Mutating a nanobody against a clostridial TipAS domain

The starting design is a 121-residue nanobody (VHH) that sits against a largely helical surface of a TipAS antibiotic-recognition domain-containing protein from Clostridia. All structures here are computer models, and every effect on binding is predicted by scoring them, with nothing measured.

The target sequence, which may be one domain of the protein: MNSMIQELWHGNIIPQEDSRTNSKEMKELLGYMSRHHEDLEKSFTDEQKEIFEKFHDCWSEYMSLGEAAIFEYAFKLGARLMHDVMCEDEAK

The starting nanobody: QVQLVESGGGVVQPGRSLRLSCAASGFISNIYRMGWYRQAPGKQRELVARIYDYFGFINYADSVKGRFTISRDNSKNTMYLQMNSLKPEDTAVYYCAARVRIRLGSAEDHWGQGTQVTVSS

The predicted pose of the binder on its target:
């Protein structure tokens, strides 16, 4: 019903949230990761627990930056492709 | 600056359930991990459950596994702790905590004010 322009104007397009997927495989992997982390943490000293927290902090920021970079690339690629298609397909 | 507000504590009989809520506000995009901790009188504060923001790992203390469930509602920026089959030893002040970015690769813990949970006959 509403155009994408109207959705954008009203703040209903949130790329980071809208683009998230939660496939069956992703859910299974998160389960494995959680179990493996729990098993490791049972043997961590307090120092090792803090090192893991810093590792997670850095990894999550690194992945967030990568997601933003991939989004920008994909968006620009799509725009360039559409421009080429619209210019080639312009009827006379 | 992140602010955390807990709610849902109370007095209940053994075997009953409670649901704690922690509403987060402020610079919430800076949160790496959230969790619930508790402190009984005369004891040190201990981890109950936590959830990591990016990976989504969930950890539970052995004493609450199978009884407590942590979850998040991102649309409300709220974390929950569903506490089932409550026991007298679960009596404590429950704190919401968040690990908040202060700069690239560096973070600190922010704490809520706490909510009392009392389980007694």
């Amino acid at each position: 019903m509403n155009s994408m322009i109207q959705e954008l104007w009203h703040g209903n397009i949130i790329p980071q949230e809208d683009s998230r997927t939660n496939s069956k495989e992703m859910k299974e992997l998160l389960g494995y990761m959680s179990r493996h982390h729990e098993d490791l943490e049972k043997s961590f000293t307090d120092e090792q627990k803090e090192i893991f927290e810093k590792f997670h902090d850095c990894w999550s920021e690194y992945m967030s930056l990568g997601e933003a970079a991939i989004f920008e690339y994909a968006f620009k690629l799509g725009a360039r492709l559409m421009h080429d298609v619209m210019c080639e397909d312009e009827a006379k | 600056q992140v602010q955390l507000v807990e709610s849902g504590g109370g007095v209940v009989q053994p075997g009953r359930s409670l649901r704690l809520s922690c509403a987060a506000s402020g610079f919430i995009s800076n949160i790496y991990r959230m969790g619930w901790y508790r402190q009984a009188p005369g004891k040190q504060r201990e981890l109950v459950a936590r959830i990591y923001d990016y990976f989504g790992f969930i950890n539970y203390a052995d004493s609450v596994k199978g009884r407590f469930t942590i979850s998040r509602d991102n649309s409300k920026n709220t974390m929950y702790l569903q506490m089932n089959s409550l026991k007298p030893e679960d009596t404590a002040v429950y704190y919401c905590a968040a690990r908040v970015r202060i700069r690239l690769g560096s973070a600190e813990d922010h704490w809520g004010q706490g909510t009392q949970v009392t389980v007694s006959s």

Residues are numbered sequentially along each chain, without an antibody numbering scheme. The nanobody's second binding loop, CDR2, lays the rings of Tyr52, Tyr54, Phe55 and Phe57 on a patch that includes target Met33, His37, His56, Trp59 and Met63. CDR3 faces an acidic stretch, where binder Arg99 forms salt bridges with target Glu50 and Asp57, and binder Arg101 with target Glu61. From CDR1, Tyr32 hydrogen-bonds to target Glu61 and Arg33 pairs with target Glu53. Each step mutates the best design so far and is compared with it.

1. R33S ranks higher and is carried forward. The CDR1 arginine lies against target Glu53 in a salt bridge, whereas serine hardly reaches it. Elsewhere, binder Tyr54 gains contact with target Ser64, binder Arg50 loses its salt bridge to target Glu41, and binder Asp62 is no longer near the like charge of target Glu38. The benefit may come from this wider resettling of the interface.

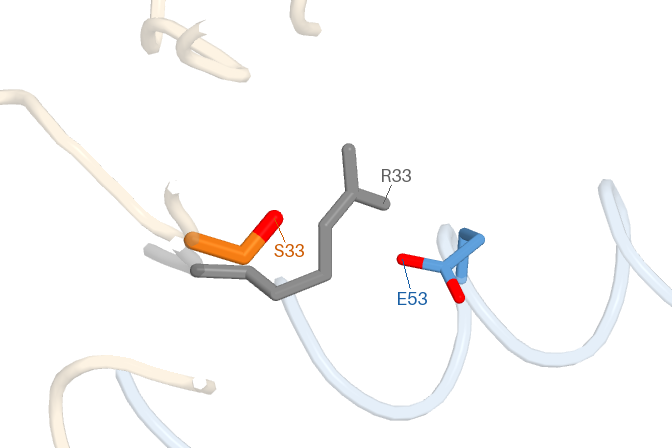
R33S beside target Glu53, with the old side chain gray, the new one orange and the target residue blue. Only one of the repeated predictions is pictured each time, with dashes for its possible hydrogen bonds; the description keeps to bonds found in a majority of the models.

2. G105Y is expected to hurt binding and is dropped. Gly105 in CDR3 only grazes target Cys58 and Glu61, and the tyrosine variant cannot be placed reliably. The loop may lack room for a ring, or may need a backbone shape that glycine adopts easily.

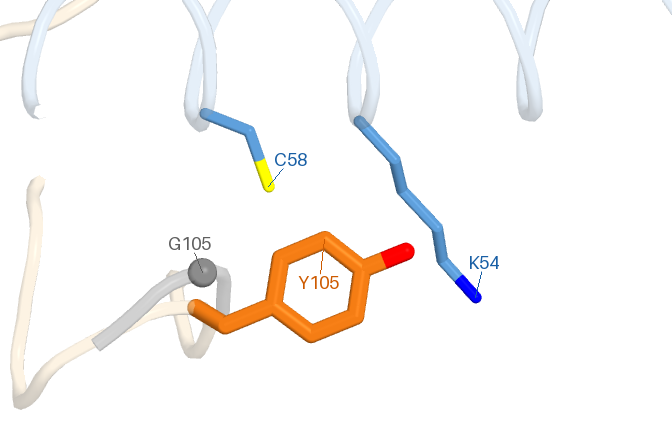
G105Y with target Lys54 and Cys58.

3. With F57L, predicted affinity falls, so phenylalanine stays. Both side chains rest against target Met33 and Ser34 from CDR2, but binder Tyr54 loses contact with target Ser64 in the mutant. A flat ring may fit here better than a branched chain, although the local contacts do not distinguish them.

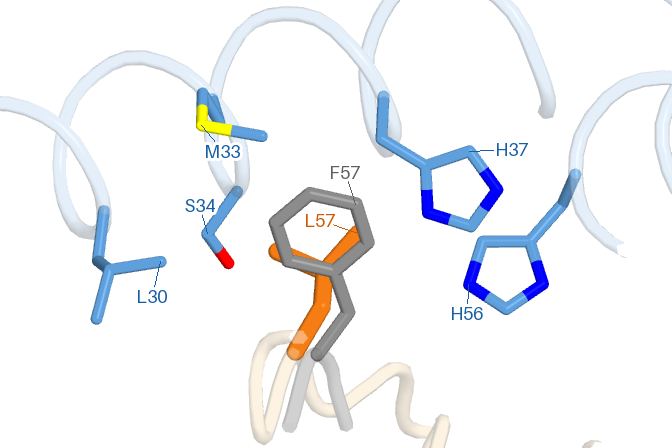
F57L with target Leu30, Met33, Ser34, His37 and His56.

4. R99H ranks far lower and is discarded. Arg99 in CDR3 lies along target Glu53 and Asp57 and forms salt bridges with target Glu50 and Asp57. The histidine variant has no dependable modelled position. Being shorter and mostly uncharged at neutral pH, histidine probably cannot serve this cluster of carboxylates as arginine does.

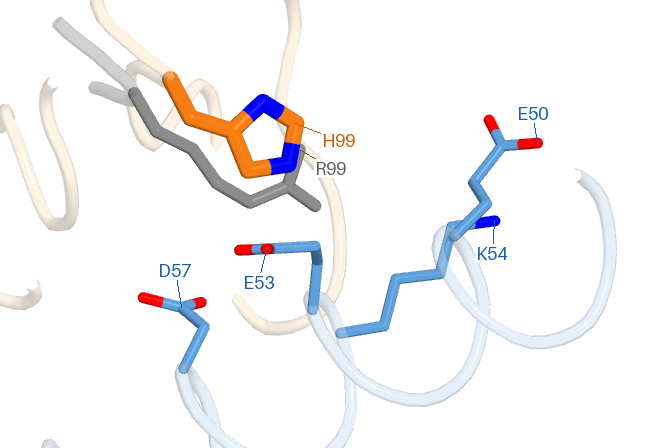
R99H with target Glu50, Glu53, Lys54 and Asp57.

5. Y32L leaves predicted affinity about unchanged and is not adopted. Leucine keeps this CDR1 position's contact with target Asp57 but lacks the hydroxyl that bonds to target Glu61. The salt bridge from binder Arg50 to target Glu41 returns, as does the close approach of binder Asp62 to target Glu38. The tyrosine's hydrogen bond seems either dispensable or offset by these shifts.

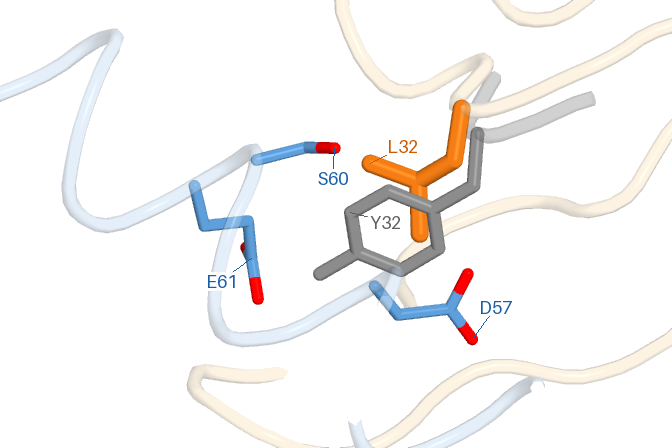
Y32L with target Asp57, Ser60 and Glu61.

6. A107R is inferior by the score, and alanine remains. Ala107 in CDR3 makes only glancing contact with target Asp57. A positive charge might seem to suit that neighbor, but the arginine variant yields no trustworthy arrangement, so the contacts cannot explain the loss.

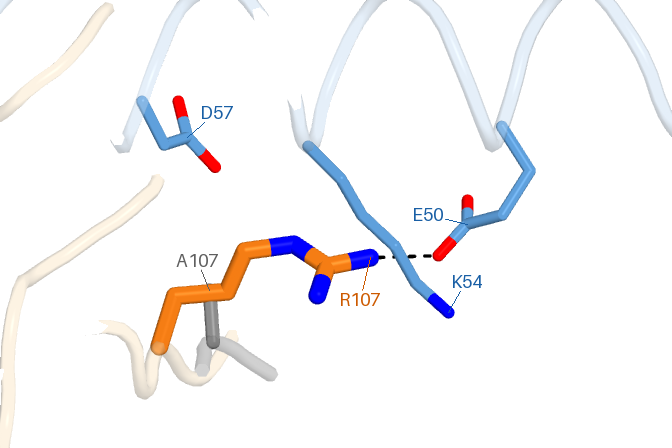
A107R with target Glu50, Lys54 and Asp57.

7. F55V lowers predicted affinity and is set aside. The binder's Phe55, in CDR2, nestles against target Leu30, Met33 and Trp59, all hydrophobic. How the valine variant sits is uncertain, but so short a side chain probably cannot cover the same patch.

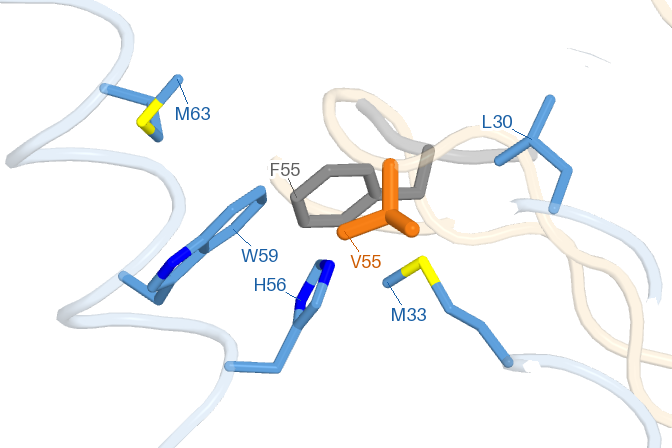
F55V with target Leu30, Met33, His56, Trp59 and Met63.

8. L104F ranks lower, so leucine is retained. Leu104 in CDR3 leans on target Glu61, while the modelling leaves the phenylalanine variant's placement unresolved. A larger, stiffer side chain may be hard to accommodate there.

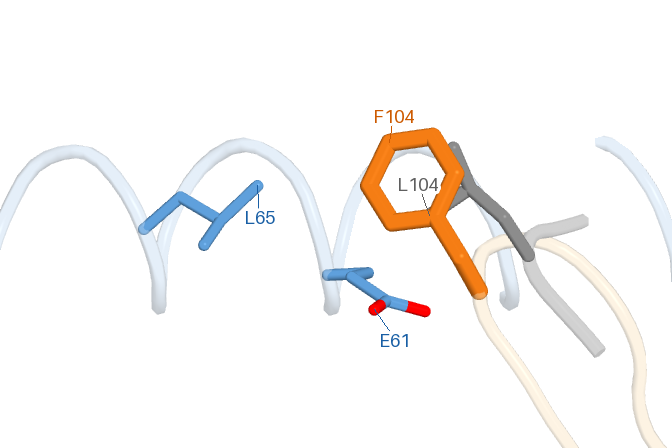
L104F with target Glu61 and Leu65.

9. F55Y is expected to hurt and is not kept. Tyrosine still meets target Met33 and Trp59 and adds a hydrogen bond to the latter, but contact with target Leu30 disappears. Binder Tyr52 also stops packing against target Glu53, and binder Asn59 loses its hydrogen bond to target His37. Taken with the valine result, this suggests that the site prefers a side chain both large and nonpolar.

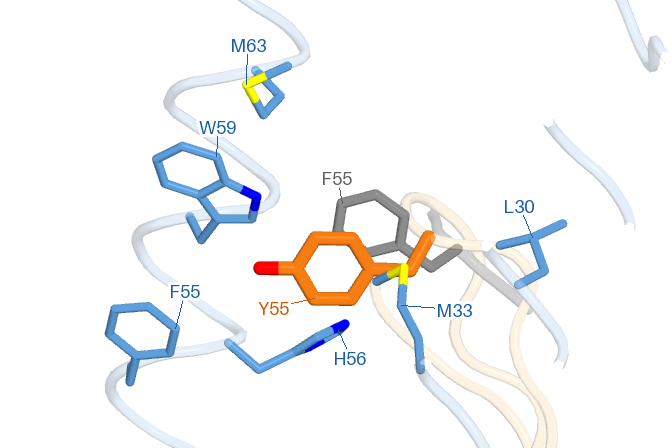
Binder mutation F55Y with the target's Leu30, Met33, Phe55, His56, Trp59 and Met63.

10. With S106D, predicted affinity rises, and the mutation joins R33S in the best design so far. Neither serine nor aspartate at this CDR3 position holds a lasting contact with the target. Elsewhere, salt bridges form from binder Arg50 to target Glu41 and from binder Asp62 to target Lys42, and binder Tyr52 hydrogen-bonds to target His37. Binder Arg99 loses its packing against target Glu53. The effect appears indirect, perhaps acting through loop shape or charge.

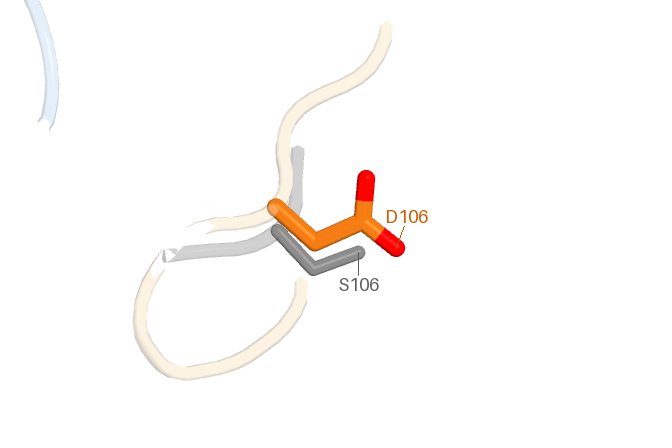
S106D, with no target residue near enough to be drawn.

11. R101I is far inferior by the score and is rejected. Arg101 in CDR3 both lies against target Glu61 and pairs with its charge. The isoleucine variant cannot be positioned with confidence, but its side chain has no way to form that salt bridge, a likely reason for the drop.

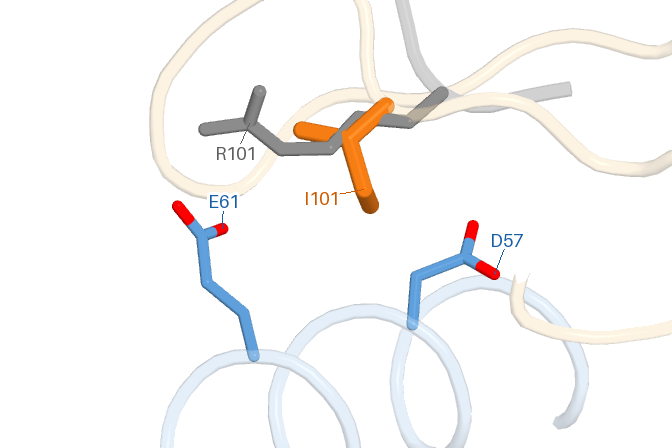
R101I with target Asp57 and Glu61.

12. G105I ranks far lower, and glycine stays. Isoleucine turns a faint contact with target Cys58 into real packing, and binder Arg99 gains a salt bridge to target Glu53. In CDR2, however, Tyr52 loses its hydrogen bonds to target His37 and Glu53, and Tyr54 parts from target Ser64. Bulk at binder position 105 may disturb how the whole nanobody sits, which would also fit G105Y.

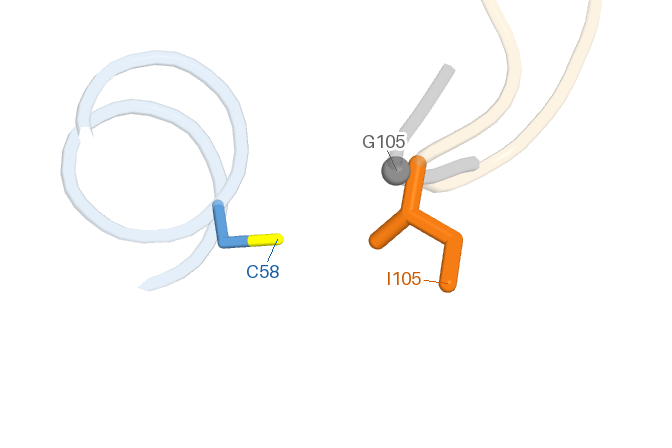
G105I with target Cys58.

13. R101Y makes predicted affinity fall sharply and is dropped. The arginine's packing and salt bridge with target Glu61 give way to a model too uncertain to read. Tyrosine can donate a hydrogen bond, yet like isoleucine it fares poorly, which points to a need for arginine's charge or reach.

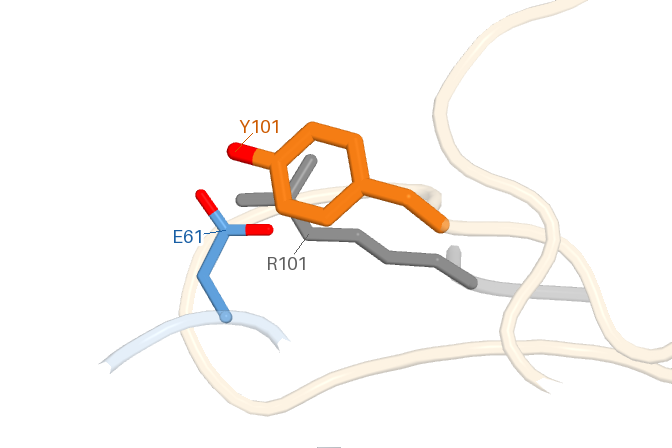
R101Y with target Glu61.

14. F57Y is superior by the score and is carried forward with R33S and S106D. Just before this mutation, binder Phe57 contacts target Ser34, His37 and His56. Tyrosine keeps these, extends to target Leu30 and Met33, and hydrogen-bonds to both histidines. Binder Tyr54 gains a backbone hydrogen bond with target Arg20, while binder Asn59 bonds to target Ser34 and settles against target His37. Binder Tyr52 gives up its bond to that histidine, and binder Lys65 is no longer near the like charge of target Lys42. The added hydroxyl probably helps here, unlike at binder position 55, because it finds polar partners without sacrificing the ring's packing.

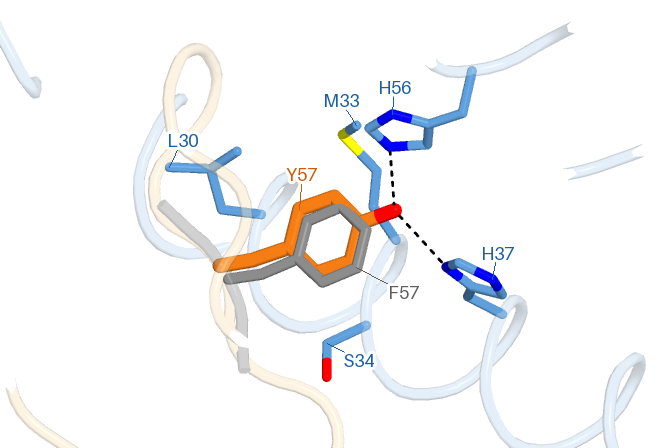
F57Y with target Leu30, Met33, Ser34, His37 and His56.

15. R101I, now made in the design containing Tyr57, again ranks far lower and is discarded. Isoleucine scarcely brushes target Glu61, so the arginine's packing and salt bridge are gone. Binder Tyr32 moves against that glutamate and the backbone of binder Gly105 hydrogen-bonds to it, while binder Phe55 loses target Leu30. Neutral contacts apparently cannot replace the charge pair.

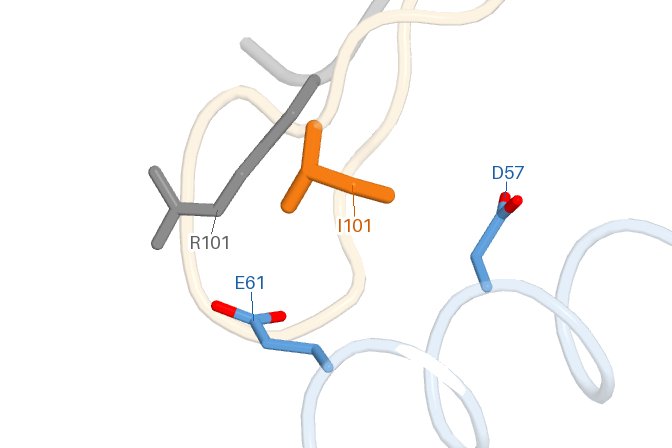
R101I with target Asp57 and Glu61.

16. I58V scores about level with the best design so far, which keeps isoleucine. Either residue at this CDR2 position hydrogen-bonds to target Ser34 through its backbone, and in the mutant binder Tyr32 gains packing against target Glu61. A main-chain bond can survive the trimming of a side chain, which probably explains the indifference.

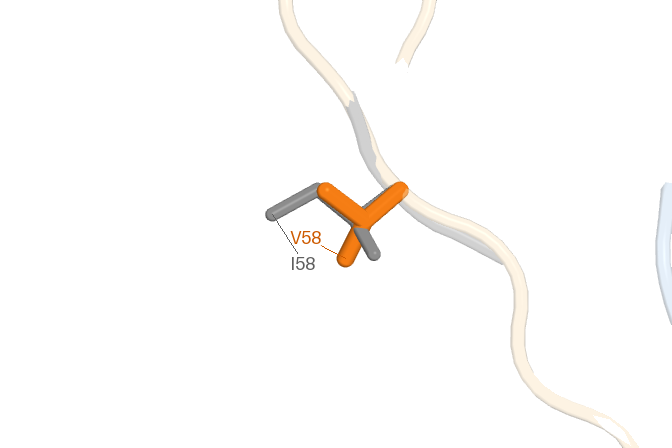
I58V, with no target residue close enough to appear.

17. Y57V is expected to hurt, so tyrosine remains. Valine touches target Met33 and Ser34 but loses target Leu30, along with the packing and hydrogen bonds at target His37 and His56. Binder Phe55 also loses target Leu30 and His56, and the backbone bond between binder Tyr54 and target Arg20 breaks. Like the leucine result, this suggests that a ring at position 57 helps to seat its CDR2 neighbors.

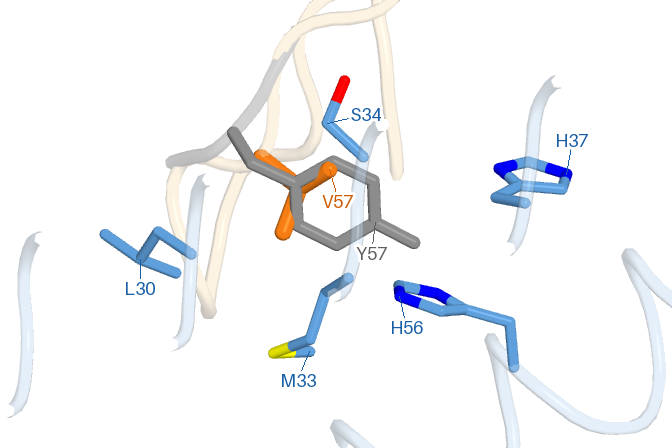
Y57V with target Leu30, Met33, Ser34, His37 and His56.

18. S33R, which restores the original CDR1 residue, ranks about the same, and serine is kept. Arginine replaces serine's marginal contact with a salt bridge to target Glu53. Binder Arg50 gains a hydrogen bond to target His37, and binder Asn59 bonds to the backbone of target Ser34 while ceasing to pack against that histidine. The salt bridge from binder Asp62 to target Lys42 is lost. Serine's earlier advantage thus seems to depend on the surrounding sequence.

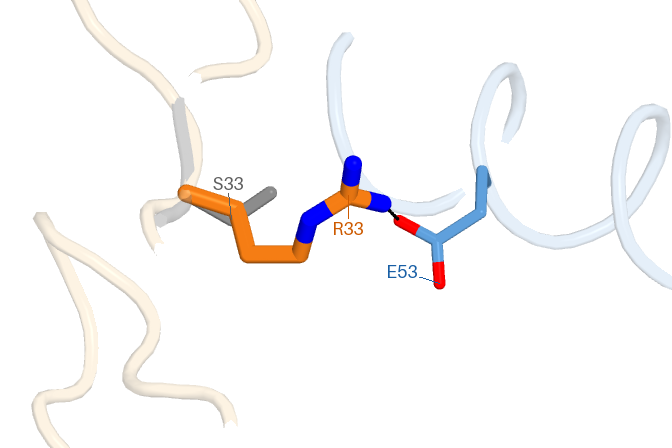
S33R with target Glu53.

The best design overall carries R33S, F57Y and S106D. It ranks far higher than the starting design, and its interface is predicted with moderate confidence.

The final sequence: QVQLVESGGGVVQPGRSLRLSCAASGFISNIYSMGWYRQAPGKQRELVARIYDYFGYINYADSVKGRFTISRDNSKNTMYLQMNSLKPEDTAVYYCAARVRIRLGDAEDHWGQGTQVTVSS

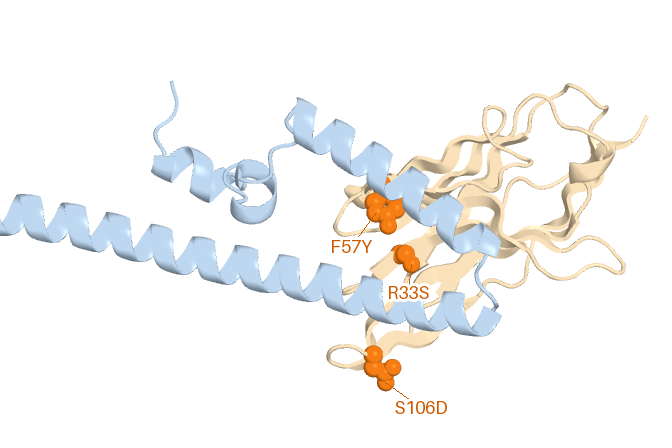
The whole final complex, with the target pale blue, the binder pale orange and the side chains that differ from the start as orange spheres.

Against this target, the predictions favor a binder with an aromatic CDR2 and well-placed positive charges in CDR3. Binder position 55 does best with phenylalanine against target Leu30, Met33 and Trp59. Position 57 does best with tyrosine, which packs beside it and hydrogen-bonds to target His37 and His56. Binder Tyr52 and Tyr54 extend this surface in the models, though neither is tested by mutation. Arginine is favored at binder position 99, facing target Glu50 and Asp57, and at 101, facing target Glu61. Every replacement tried for these arginines carries a large predicted cost.

Around that core, the predictions favor aspartate at binder position 106, apparently for indirect reasons, and tolerate leucine at 32, valine at 58 and, in the final design, either serine or arginine at 33. They argue against trading the rings at 55 and 57 for aliphatic side chains, adding a hydroxyl at 55, or enlarging the binder's Leu104, Gly105 or Ala107.